Substitutions in a nanobody designed against a Bacillota resolvase

The target is a resolvase from Bacillota, possibly just one domain of it. The site is a mostly helical surface where a hydrophobic patch is bordered by acidic side chains and an arginine-containing loop.

Target sequence: MTKYGYARVSTASQSTKEQIQQLLENGVEKNIFSEKFTGTKRDRPKFNQLLDCLKPGDEIVVTELDRFARNTREALEIIEPLLDDNVTIKVLNLGTIENTSGE

Starting nanobody: QVQLVESGGGLVQAGGSLRLSCAASGSTFDYYSVGWYRQAPGKERELVAAISSSGRTEYADSVKGRFTISRDNAKNTVYLQMNSLKPEDTAVYYCNFRLGPLGFNPDGKYSYWGKGTPVTVSS

Structure prediction before any mutation:
Amino acid sequence: MTKYGYARVSTASQSTKEQIQQLLENGVEKNIFSEKFTGTKRDRPKFNQLLDCLKPGDEIVVTELDRFARNTREALEIIEPLLDDNVTIKVLNLGTIENTSGE
Amino acid sequence: QVQLVESGGGLVQAGGSLRLSCAASGSTFDYYSVGWYRQAPGKERELVAAISSSGRTEYADSVKGRFTISRDNAKNTVYLQMNSLKPEDTAVYYCNFRLGPLGFNPDGKYSYWGKGTPVTVSS
């Protein structure tokens, strides 16, 4: 089981440094993927690289759900297939999503 | 939901070329890994080529150097360029879309298959 961190910073709100510190505090010391948010799916090369690394039993950690996806619909379309393949998603301000997202 | 439409199959003579297309619908195409599989009559379906969401590619040994997989995310489409075709390439070719890395189960709940496009290579 490998823990991967994902940090995505909007241009107007939070720095990537702050998200990385929270990930470190929650045991994600390496395997952190970070990128600036641009509002399009094609601008997520680090997220796509993270997806390439996943194996069943791995975990993705983000500080908040909106760092993972732009909205609830996109989040469900990504999370549900990952859960079905035994990948856990931990959202630090919400908790761990595993087996079923319900979202 | 992802809906897939394969096209580009047909009859071609050995040594010829075909370009297969797999066009997808859905809002998360950019996160999908795509595999081209083929199945000849009486044989098991086999992976031919795959491309990940980040653009990494894999090929079966039998097609390396002859086939090229590529993707155009603006068009939600994956292509398989098949050059130097041989009679043993005759099969129905299927595309498979799945979110996640190339190693995940192609038959899972969130894995999507096209109906297939037949390719016949005559000698």

The structures and binding changes described here are computational predictions, not experimental observations. Numbering runs sequentially along each chain, not by an antibody scheme. All substitutions are in the binder, and each variant is compared with the parent sequence, the best design up to that point.

1. D30→S + Y31→L + P101→F. In CDR1, D30 hydrogen-bonds to the target's R42 backbone, while Y31 lies against target K41, R44, F47, L51 and I78 and bonds to R44 and E74. P101 in CDR3 touches target L51, D52 and L54. The variant scores below the parent sequence. L31 keeps the hydrophobic contacts but loses the hydrogen bonds, and S30 and F101 only graze the target, so all three may contribute.

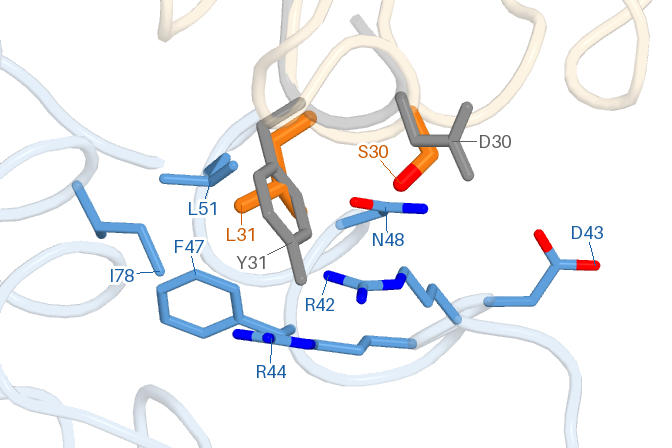
Y31→L and D30→S near target R42, R44, F47 and L51, with old side chains gray, new ones orange and target residues blue. Only one of the repeated predictions is pictured each time, with dashes for its possible hydrogen bonds; some don't hold up in repeat predictions, and the text doesn't count them.

2. D30→E + Y31→D + G108→K. The same CDR1 pair changes along with G108, which just brushes target D84 from CDR3. This is expected to be a much weaker binder. No reliable pose emerges, though putting a carboxylate against the hydrophobic patch is a plausible cost.

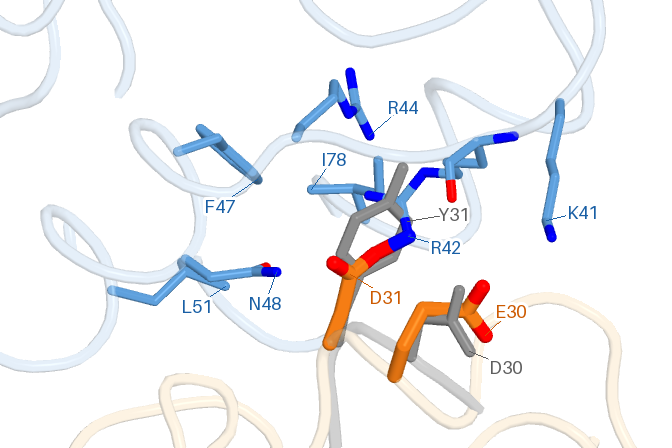
Y31→D and D30→E with target R42, R44, F47, L51 and I78.

3. S27→W + Y31→S + S54→G. Besides the tyrosine, this replaces S27, hydrogen-bonded to target K41 and E77, and CDR2's S54, which touches target N48 and Q49 and bonds to D52. The modelled interface deteriorates. W27 spreads over target E74, E77 and I78, S31 bonds to N48, and G54 reaches D52 through its backbone. These contacts apparently cannot replace the tyrosine's packing.

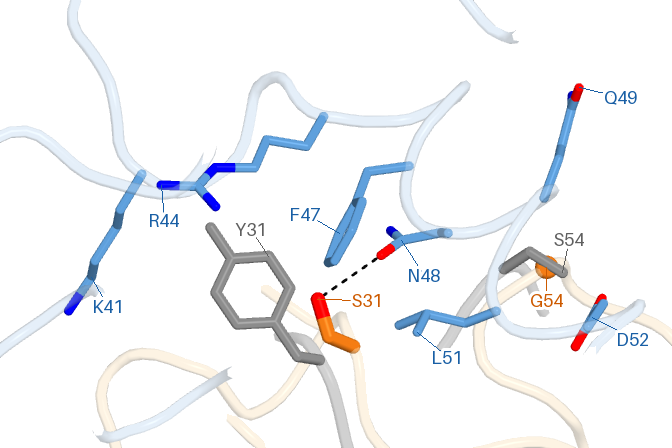
Y31→S and S54→G with target R44, F47, N48 and D52.

4. S27→T + F104→V + G108→D. S27 bonds to target K41 and E77, G108 sits near target D84, and F104 in CDR3 covers target L54, K55, P56, D85 and V87. The calculation strongly disfavors the variant and cannot place it with confidence. Valine may be too short, and the new aspartate may repel target D84.

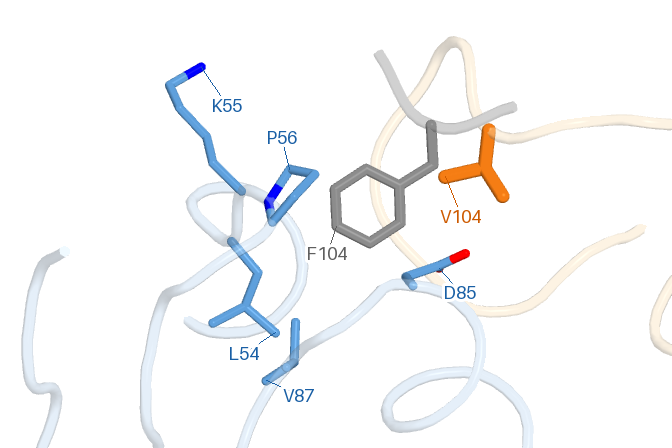
F104→V with target L54, K55, P56, D85 and V87.

5. Y31→K + S54→P + F104→V. The old residues meet the target at its hydrophobic patch, D52 and P56, respectively. The combination is predicted to be very harmful. With all three CDRs altered and no dependable pose, the loss cannot be assigned to any one substitution.

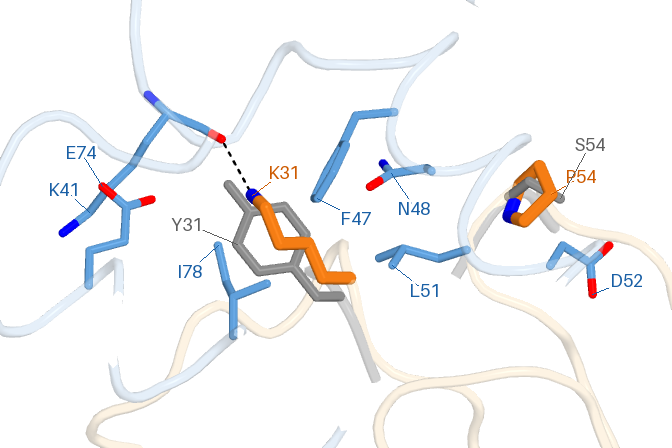
Y31→K and S54→P with target F47, N48, L51, D52 and E74.

6. D30→Q + Y31→W. D30 holds the target's R42 backbone, and Y31 bonds to target R44 and E74 beside the patch. The variant is expected to be a weaker binder. Tryptophan still packs broadly but makes neither hydrogen bond, and Q30 hardly engages. A large aromatic ring alone seems insufficient here.

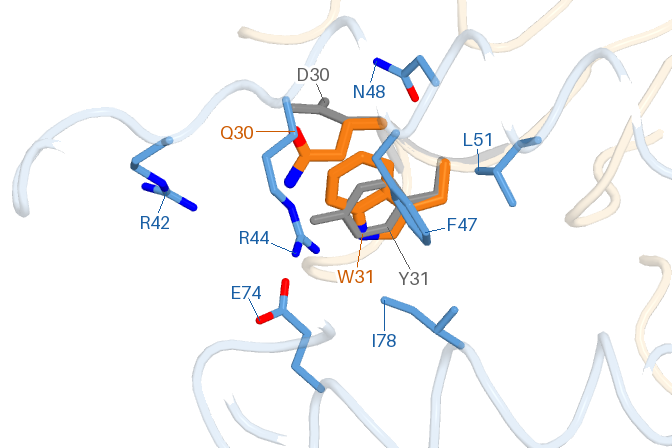
Y31→W and D30→Q with target R42, R44, F47, L51 and E74.

7. D30→Q + L99→I. D30 bonds to the target's R42 backbone, and L99 in CDR3 rests on target I78, P81 and L82. The modelled interface improves, and both substitutions are carried forward. With Y31 beside it, Q30 bonds to the backbone of target R42 and R44, while I99 keeps leucine's partners and binder T28 gains a bond to target E77. Glutamine's reach and ability to donate hydrogen bonds may help, but neither substitution is tested alone.

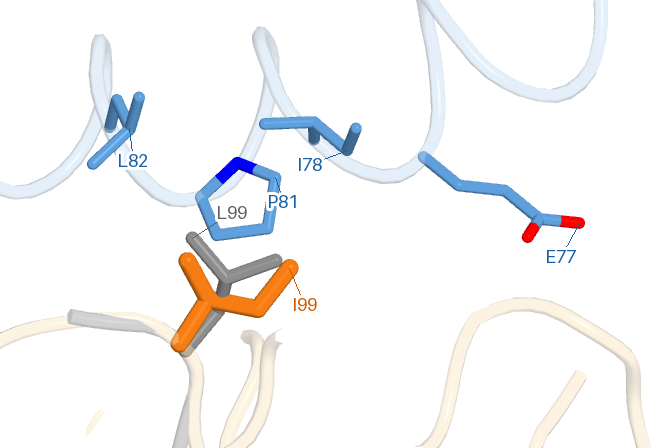
L99→I with target E77, I78, P81 and L82.

8. S54→A + I99→L. S54 touches target N48 and Q49 and bonds to D52, while I99 contacts target I78, P81 and L82. The pair is predicted to be harmless but no help, so the parent sequence stays. A54 packs without the hydrogen bond, and L99 meets the same partners, suggesting some latitude at both positions.

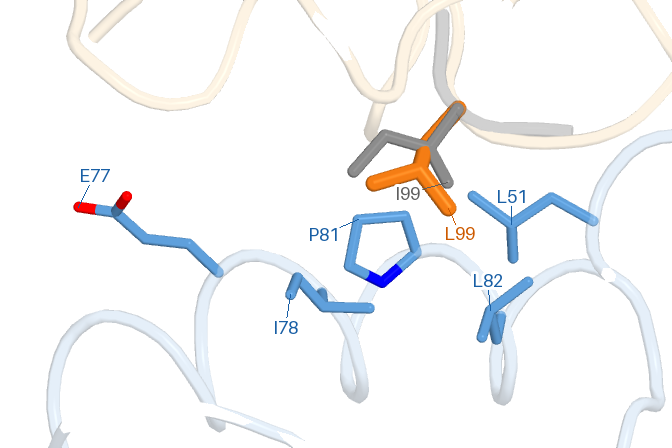
I99→L with target L51, I78, P81 and L82.

9. Q30→Y + S54→T + F104→Y. Q30 bonds to the target's loop backbone and S54 to its D52, while F104 touches target K55, P56 and D85. The variant scores below the parent sequence. Y30 makes new contacts but gives up target R42, T54 behaves much like serine, and Y104 loses target K55. Gains and losses elsewhere leave no clear explanation.

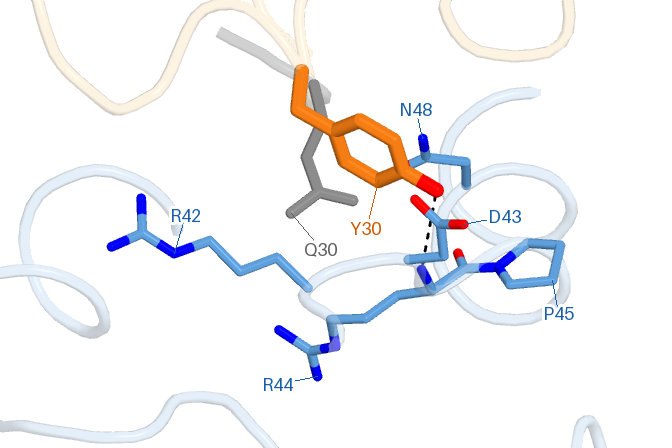
Q30→Y with target R42, D43, R44 and N48.

10. V34→K + R98→K + Y110→K. V34 has no persistent target contact. In CDR3, R98 forms a salt bridge with target D85, and Y110 lies on target E80, P81 and D84. The calculation favors this variant, which becomes the parent sequence. K110 pairs with target E77 and E80, K98 keeps its bridge, and K34 makes no stable contact. Binder Y32 also gains a bond to target E77, and Q30 to N48. Charge complementarity at 110 is an attractive explanation, although the three substitutions are not separated.

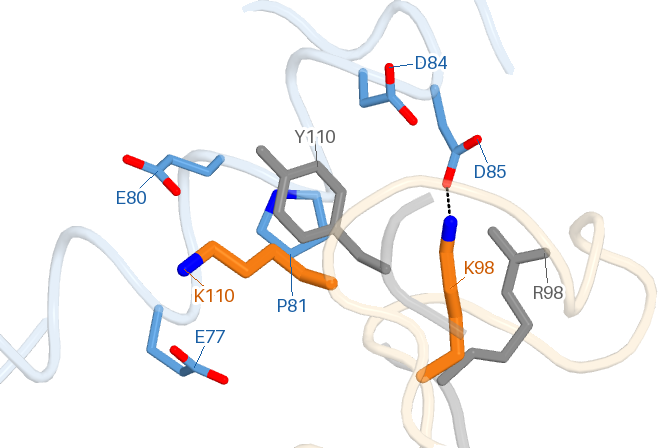
Y110→K and R98→K with target E77, E80, P81 and D85.

11. Q30→D + S54→A. Q30 now bonds to target R42, R44 and N48, and S54 to target D52. The variant scores about level with the parent sequence and is not kept. D30 forms a salt bridge with target R42, perhaps offsetting the lost bonds, and alanine again packs at 54.

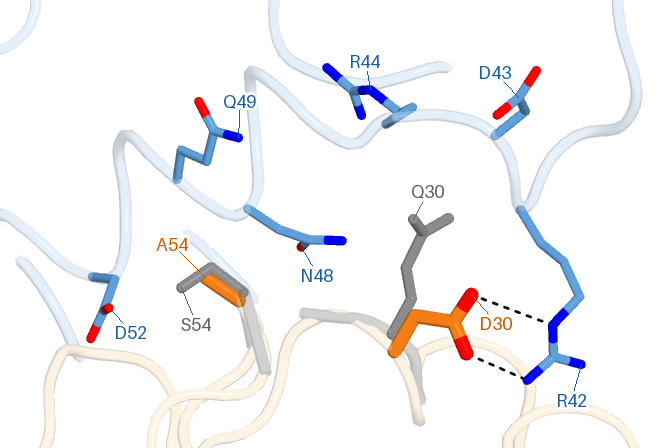
S54→A and Q30→D with target R42, R44, N48 and D52.

12. T28→S + S52→L + P101→F. T28 leans on target E77, binder S52 bonds to target D52, and P101 touches target D52 and L54. The set is predicted to be harmful. S28 bonds to E77, but L52 offers the aspartate only a nonpolar surface, F101 loses regular contact, and binder R56 loses its salt bridge to D52. New hydrogen bonds from binder S53 and S54 apparently do not compensate.

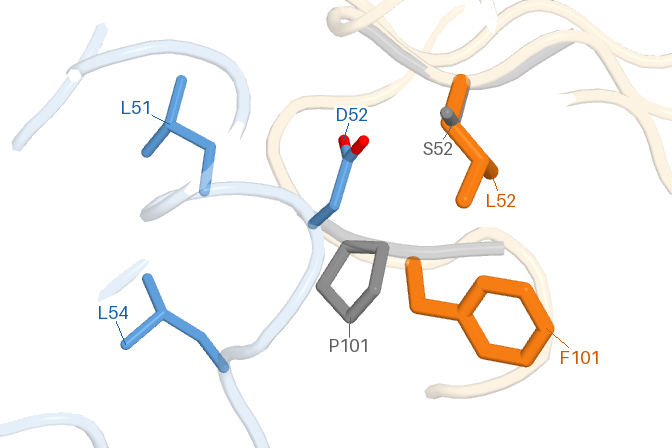
P101→F and S52→L with target L51, D52 and L54.

13. Y31→F + R56→S + F104→Y. Y31 bonds to target R44, R56 in CDR2 pairs with target D52, and F104 covers target L54, K55, P56 and D85. The modelled interface deteriorates. F31 preserves the packing without the hydrogen bond, S56 scarcely reaches D52, and Y104 keeps only P56 and D85. Either lost polar interaction could matter, as could the reduced packing at 104.

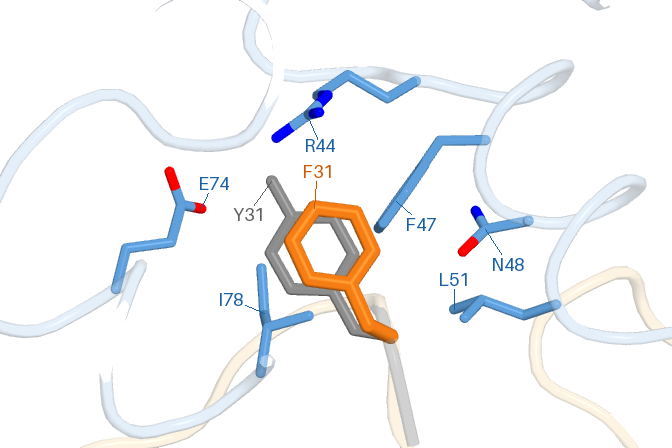
Y31→F with target R44, F47, L51, E74 and I78.

14. K98→R + L102→I. K98 bridges to target D85, and L102 in CDR3 only skims target D52. Predicted binding is essentially unchanged, and the parent sequence stands. Neither new residue holds a consistent contact, which suggests that the lysine's bridge is worth little here.

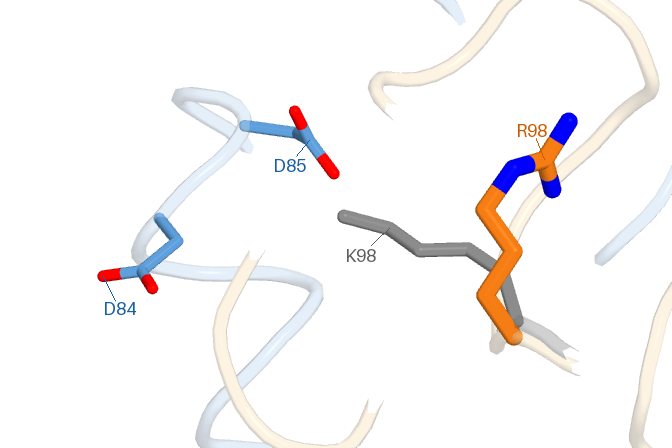
K98→R with target D84 and D85.

15. R56→T + L102→F. Both old residues face target D52, R56 in a salt bridge and L102 only marginally. The variant is disfavored by the calculation. Neither replacement settles against the target. As in variants 12 and 13, a poorer result accompanies loss of the R56 bridge, though the phenylalanine may share responsibility.

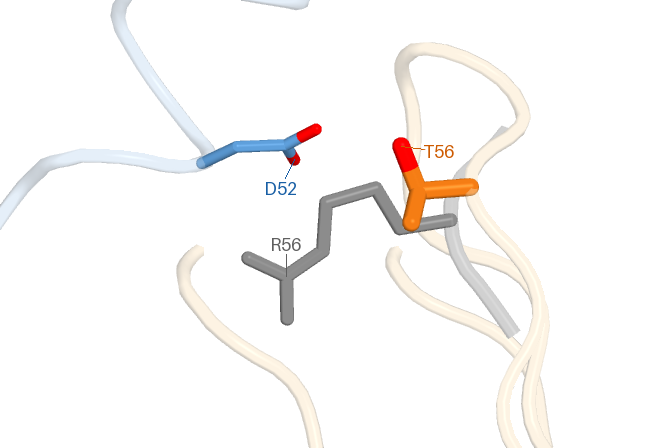
R56→T with target D52.

16. Y32→R + P101→Y + Y112→K. Y32 in CDR1 and Y112 in CDR3 both hydrogen-bond to target E77, and P101 touches target D52 and L54. This variant scores far below the parent sequence. The pose shifts, with Y101 lying on target L51, I78, P81 and L82, and the binder's R56 bridge breaks. Neither new cation pairs with E77, so positive charge probably helps only where the geometry suits it.

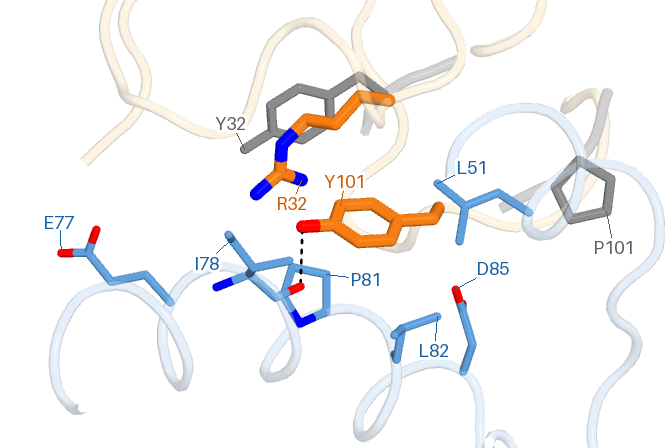
P101→Y and Y32→R with target L51, E77, I78 and P81, the old binder laid onto the new pose.

17. K98→R + L102→I + F104→L. K98 pairs with target D85, L102 grazes target D52, and F104 covers target L54, K55, P56 and D85. The variant is expected to be a stronger binder, and all three substitutions are kept. L104 touches just P56 and D85, and I102 has no lasting contact. However, R98 now bridges target D84 and D85 and bonds to the P81 backbone, while binder N105 bonds to both aspartates. Only F104→L distinguishes this from variant 14, so it makes the difference in this background, perhaps by letting CDR3 settle closer to the acidic pair.

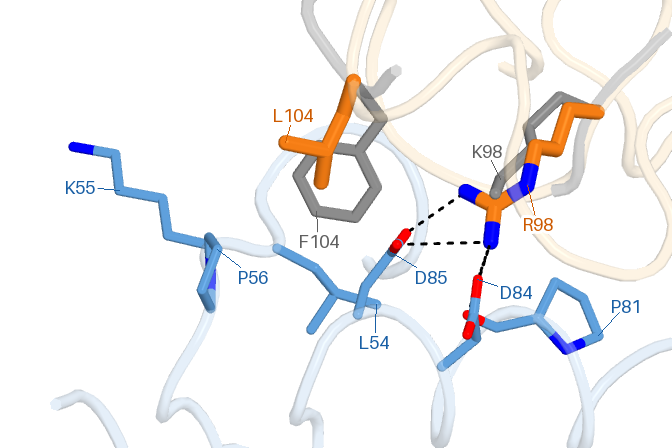
F104→L and K98→R with target P56, P81, D84 and D85.

18. S27→D + Q30→Y. S27 now only brushes target R70, while Q30 bonds to target N48 and the backbone of R42 and R44. The pair is predicted to be harmful. D27 gains a salt bridge with target R73, but Y30 merely rests against R42. Losing glutamine's hydrogen bonds probably outweighs the gain.

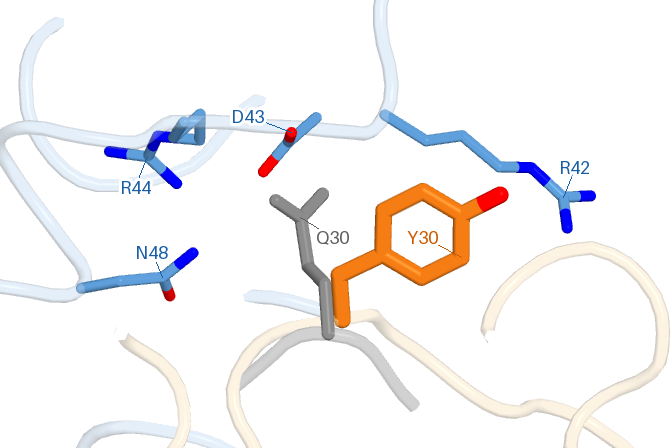
Q30→Y with target R42, D43, R44 and N48.

The best design is variant 17, which is expected to be a much stronger binder than the start. It carries D30→Q + V34→K + L99→I + L102→I + F104→L + Y110→K, with position 98 back at its original arginine.

Final sequence: QVQLVESGGGLVQAGGSLRLSCAASGSTFQYYSKGWYRQAPGKERELVAAISSSGRTEYADSVKGRFTISRDNAKNTVYLQMNSLKPEDTAVYYCNFRIGPIGLNPDGKKSYWGKGTPVTVSS

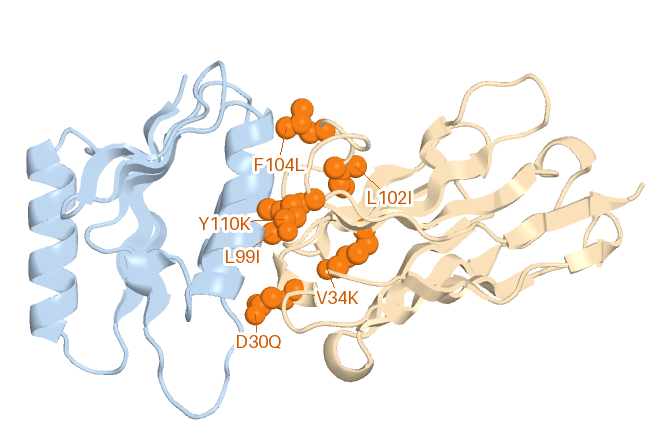
The final complex, with the target pale blue, the binder pale orange and side chains that differ from the start as orange spheres.

The predictions favor a binder that covers the hydrophobic patch and satisfies the polar groups around it. At the center, they prefer tyrosine at 31, which combines packing against target F47, L51 and I78 with hydrogen bonds to R44 and E74. Every variant replacing it fares worse, although each carries other substitutions too. Isoleucine or leucine at 99 covers target I78, P81 and L82. At the edge, glutamine or aspartate at 30 can engage the target's R42 loop, and leucine at 104 is preferred to phenylalanine when R98 and I102 are present.

Around the acidic rim, the calculation favors well-placed cations and hydrogen-bond donors: binder S52 and R56 for target D52, binder Y32, K110 and Y112 for target E77, and binder R98 and N105 for target D84 and D85. Position 54 accepts serine or alanine, while 34 and 102 show no direct role. The changes to avoid, all judged in combinations, are replacing Y31 or R56, putting an aromatic in place of P101, tyrosine at 30, valine or tyrosine at 104, and trading the tyrosines that hold target E77 for positive charges.